Nanobody substitutions against a Bacteroidota thioredoxin

Target, thioredoxin from Bacteroidota: MKKILFLLLTVFTVSTACSHTPKSSVEVAQAEGSKVIHLTEAEFLQKVYDYKKNPDEWVFAGDKPAIVDFYATWCGPCRQVAPILEELAKEYDGKIVIYKIDTDKEQGLAAAFGIRSIPTILFIPQQGKPQVAQGALPKEELKKAIDEFLLGGK

Starting nanobody (numbered sequentially along the chain): QVQLVESGGGLVQAGDSLRLSCAASGRTDSIRRMAWFRQAPGKEREFVAAISMKTGKTYYADSVRGRFTISKDNAKNTVNLRMNSLKSEDTAIYYCAAKTTIYFGSVDDPEAYQYWGQGTQVTVSS

All structures and binding changes were predicted by computer, not measured.

The first trial made the substitution F104→Y in the nanobody's CDR3, and the variant was predicted to bind worse than the starting design. Tyrosine added a hydroxyl to the aromatic ring. Neither version could be placed reliably on the target, so no contact explained the loss.

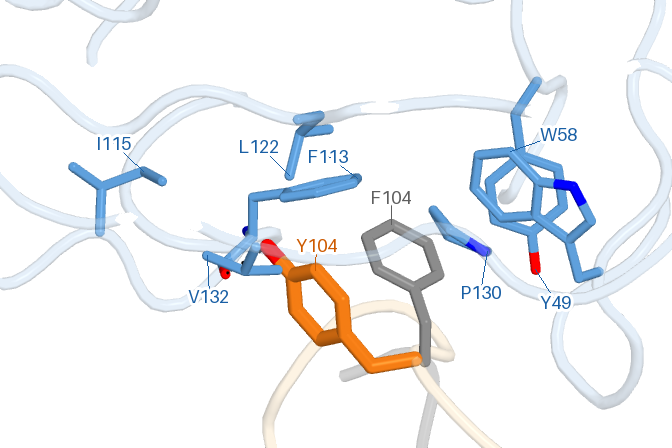
F104→Y, with the old side chain in gray, the new one in orange, and target residues including W58, F113 and L122 in blue. Throughout, dashed lines are the polar contacts of just the one model drawn; only those that persist from model to model count as bonds in the text.

Trial 2 put S52→N into CDR2 of the starting design, and the modelled interaction got weaker. A small hydroxyl side chain became a longer amide, but the binding arrangement was uncertain both before and after.

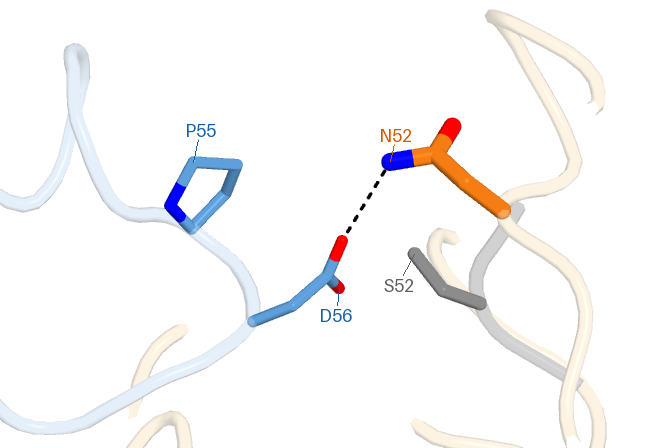
S52→N, with target residues P55 and D56.

K54→W, also in CDR2, was predicted to diminish binding in trial 3. Exchanging a flexible, positively charged side chain for a large aromatic one did not settle the nanobody on a site, and K54 stayed.

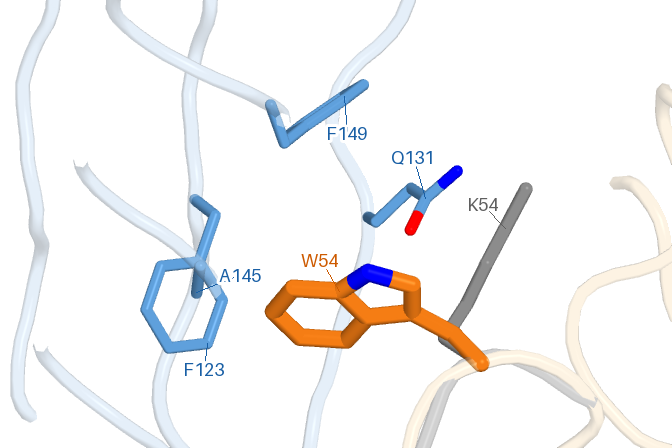
K54→W, with the old binder overlaid on the new pose and target residues F123, Q131, A145 and F149.

Trial 4 tested R32→V in CDR1, giving what was expected to be a weaker binder. The substitution removed a positive charge and shortened the side chain. Without a dependable model of either complex, the cause remained open.

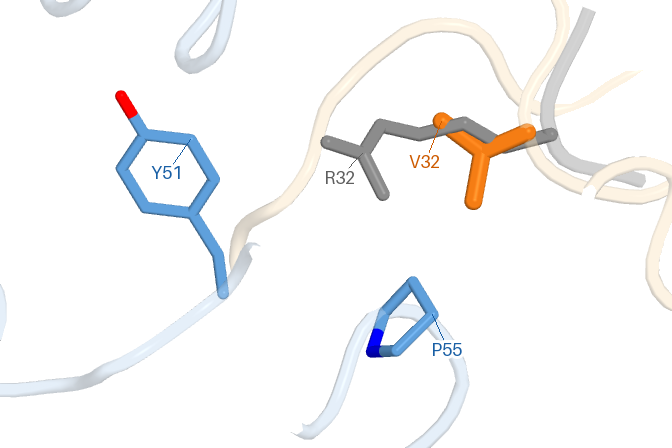
R32→V, with target residues Y51 and P55.

In trial 5, S52→Y was predicted to be damaging. Both replacements for this serine were larger and both fared worse, which might have reflected limited room, although the placement was too doubtful to show it.

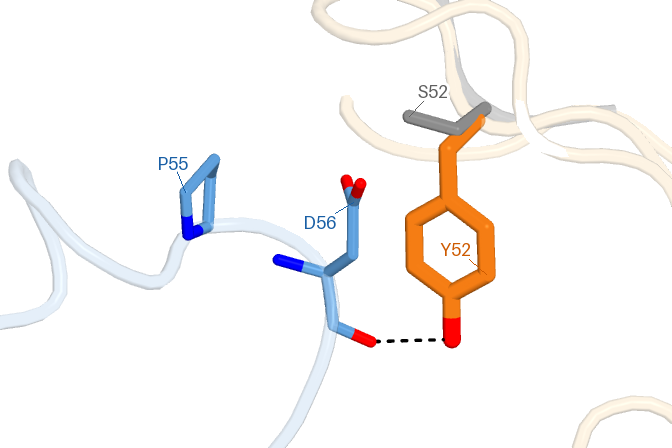
S52→Y, with target residues P55 and D56.

With G105→I in CDR3, in trial 6, the modelled interaction weakened. Isoleucine added bulk and reduced the backbone freedom that glycine allows, but there were no trustworthy contacts to say whether either mattered.

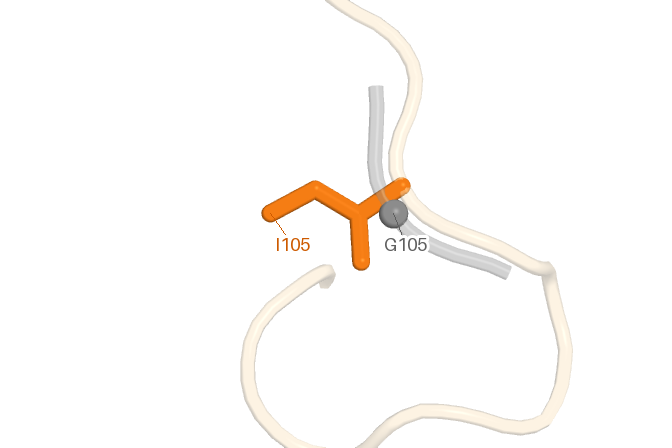
G105→I, with no target residue near enough to be drawn.

Trial 7 changed the neighbouring residue, S106→N, and the result was predicted to bind worse. One neutral polar side chain replaced another, and the nanobody's position on the target stayed unresolved.

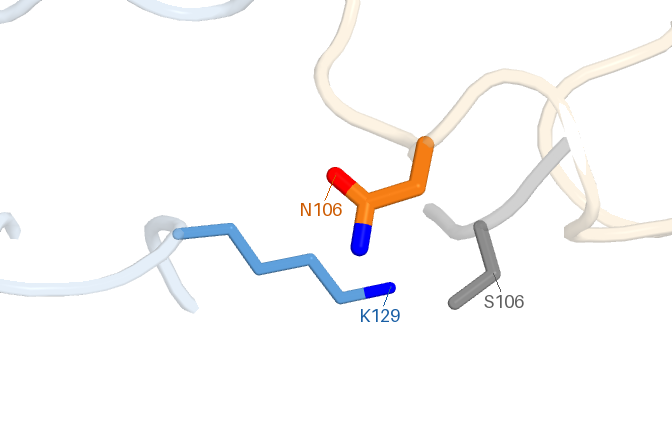
S106→N, with target residue K129.

I102→R, in trial 8, was predicted to diminish binding. It put a long, charged side chain in place of a hydrophobic one in CDR3. Again no reliable complex emerged to explain the outcome, and the starting sequence remained the best design so far.

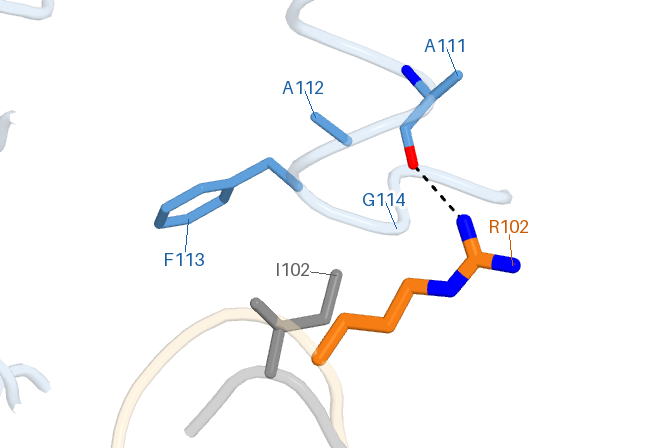
I102→R, with the old binder overlaid on the new pose and target residues A111, A112, F113 and G114.

Trial 9 made T101→V in CDR3, and the modelled interaction got stronger. With threonine the nanobody had no well-defined position, whereas V101 rested against target F113 and G114, where a helix gave way to a loop. The two side chains have nearly the same shape, but valine has a methyl group in place of the hydroxyl. This patch therefore seemed to prefer a nonpolar partner, perhaps because burying a hydroxyl without a hydrogen bond is costly. The V101 variant became the best design so far.

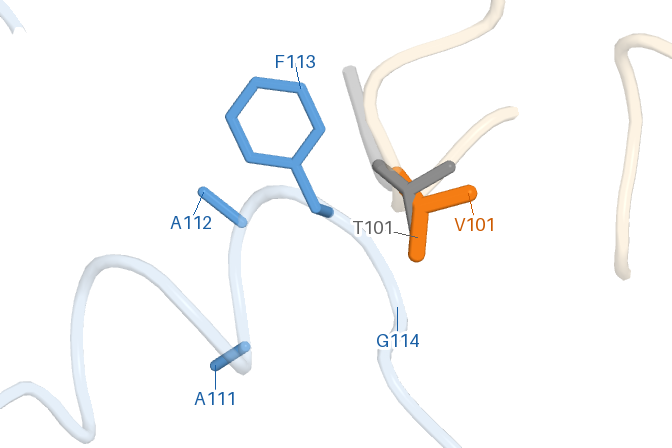
T101→V, with target residues A111, A112, F113 and G114.

At the same position, V101→F was predicted to be damaging in trial 10. Valine had packed against target F113 and G114, but with phenylalanine the binding arrangement became uncertain again. Hydrophobicity alone was apparently not enough, and the ring was probably too large for the space. Taken with the threonine result, this pointed to a compact nonpolar side chain, and V101 was kept.

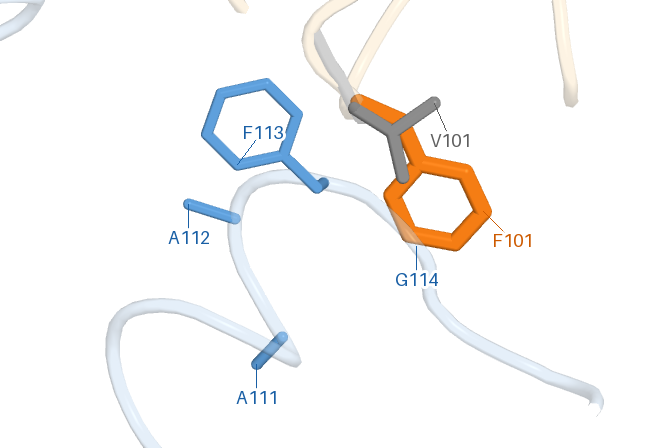
V101→F, with target residues A111, A112, F113 and G114.

Trial 11 added S106→D to the V101 design and was predicted to boost binding. The serine had made no consistent contact with the target, while the aspartate formed a salt bridge with K129 in a target loop. Pairing a negative carboxylate with this positive lysine was the likely source of the gain. The asparagine tried earlier had a similar size but no charge, which fitted that reading, although it was tested before V101 was present. D106 was carried forward with V101.

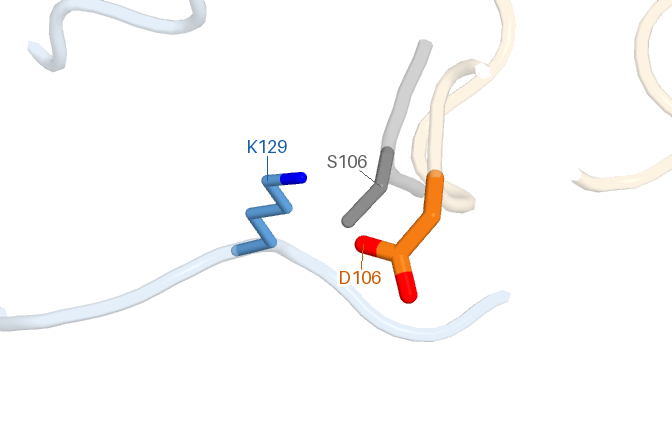
S106→D, with target residue K129.

In trial 12, T55→S in CDR2 gave a variant expected to be a weaker binder than the best design so far. T55 had both hydrogen-bonded to the target's loop residue D56 and packed against it. Serine preserved the hydrogen bond but lost the packing. Since serine lacks only threonine's methyl group, that small nonpolar contact appeared to be useful, and T55 was retained.

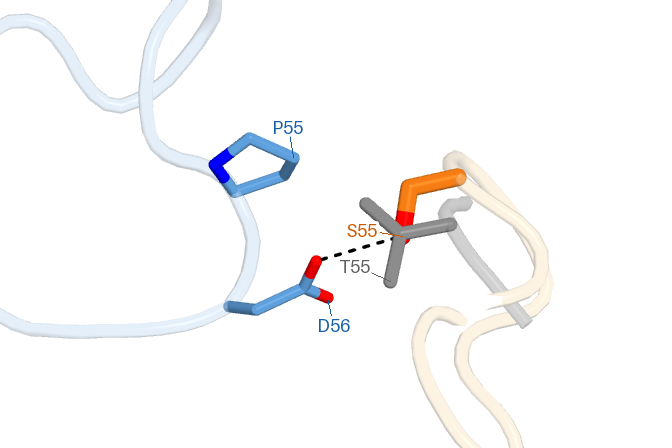
T55→S, with target residues P55 and D56.

Trial 13 introduced G105→S, and the modelled interaction became much weaker. Glycine and serine each only grazed target K129, and the variant even gained a salt bridge elsewhere, between nanobody K57 and target E57. The contacts thus did not account for the drop. Because isoleucine had also fared worse here, one possibility was that CDR3 needed a backbone turn between F104 and D106 that glycine adopts most easily. G105 stayed.

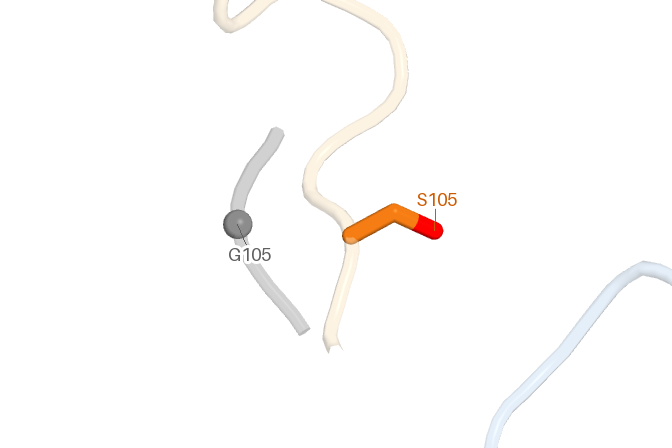
G105→S, with no target residue near enough to be drawn.

The I102→L variant of trial 14 was predicted to bind worse. Isoleucine had lain against target Y49, Y51, A112 and F113, and its backbone had formed a hydrogen bond with the backbone of A112. Leucine kept all of this except the contact with Y49. The two residues are the same size but branch at different carbons, so isoleucine's shape probably suited this largely aromatic patch better. Such a surface would also be a poor match for the charged arginine tried earlier. I102 was kept.

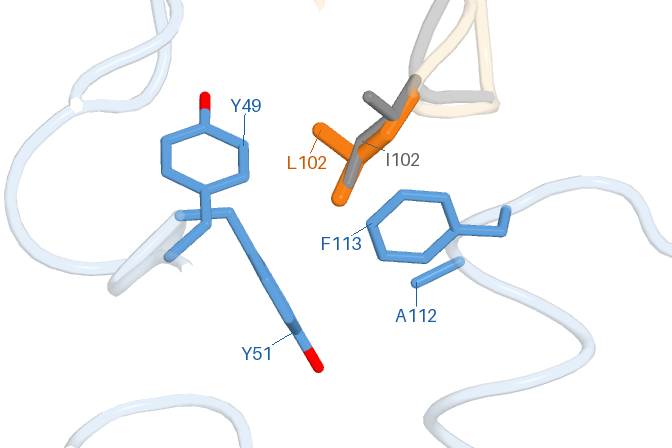
I102→L, with target residues Y49, Y51, A112 and F113.

Trial 15 repeated F104→Y, now alongside V101 and D106, and it was predicted to diminish binding sharply. F104 had nestled among target W58, F113, L122, P130 and V132, a hydrophobic cluster drawn from loops, strands and a helix. With tyrosine, the nanobody could no longer be placed with confidence. The added hydroxyl plausibly found neither room nor a polar partner among those side chains. Tyrosine had now fared worse in two backgrounds, and F104 remained.

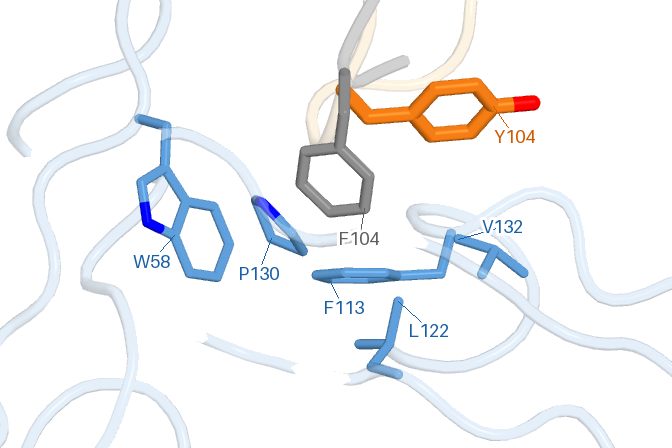
F104→Y, with target residues W58, F113, L122, P130 and V132.

Trial 16 made Y103→T in CDR3, and the variant was expected to be a much stronger binder than the best design so far. Neither tyrosine nor threonine held a persistent contact with the target, so direct interactions did not explain the gain. Position 103 lay between I102 and F104, and a smaller, β-branched residue may have helped the loop present those two side chains. The substitution was kept.

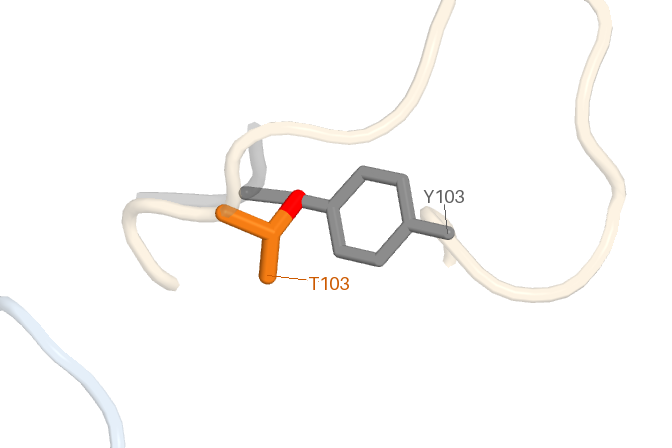
Y103→T, with no target residue near enough to be drawn.

The best design overall carried T101→V/Y103→T/S106→D. It was predicted to bind far better than the starting nanobody, and its interface was modelled with confidence.

Final nanobody: QVQLVESGGGLVQAGDSLRLSCAASGRTDSIRRMAWFRQAPGKEREFVAAISMKTGKTYYADSVRGRFTISKDNAKNTVNLRMNSLKSEDTAIYYCAAKTVITFGDVDDPEAYQYWGQGTQVTVSS

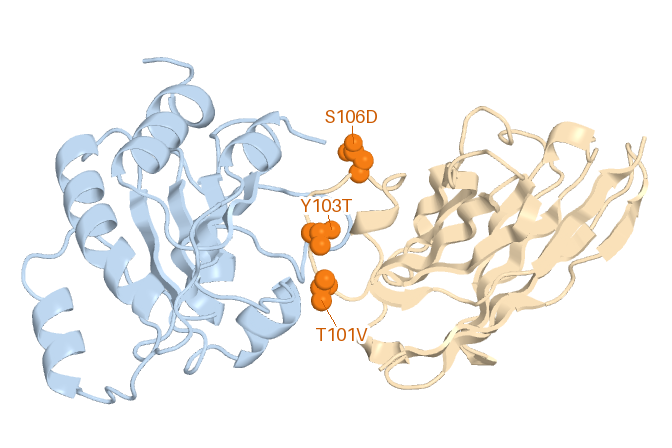
The whole final complex, with the target in pale blue, the nanobody in pale orange and the side chains that differ from the start as orange spheres.

Against this target, the predictions favored a CDR3 that brought closely fitting hydrophobic side chains to the surface around target F113. That meant a compact valine at nanobody position 101, against target F113 and G114, and a phenylalanine at 104, in the cluster formed by target W58, F113, L122, P130 and V132. At 102 they favored isoleucine, which in the final design touched target Y51, A112 and F113, though no longer Y49, and kept its backbone hydrogen bond to A112. Two supporting nanobody positions mattered despite little or no contact: threonine was much preferred to tyrosine at 103, and glycine did better than either replacement at 105.

Around this core, the predictions favored specific polar partners: an acidic residue at nanobody position 106 to pair with target K129, and a threonine at 55 to both hydrogen-bond to and pack against target D56. Nanobody S52 also hydrogen-bonded to that aspartate, and nanobody K54 lay against target P55. The predictions argued against a polar or bulky side chain at 101, leucine or arginine at 102, a ring hydroxyl at 104, added bulk at 105 and loss of the methyl group at 55. Larger residues at 52, tryptophan at 54, asparagine at 106 and valine at 32 were also disfavored, though they were tried only before the nanobody had a well-defined position on the target.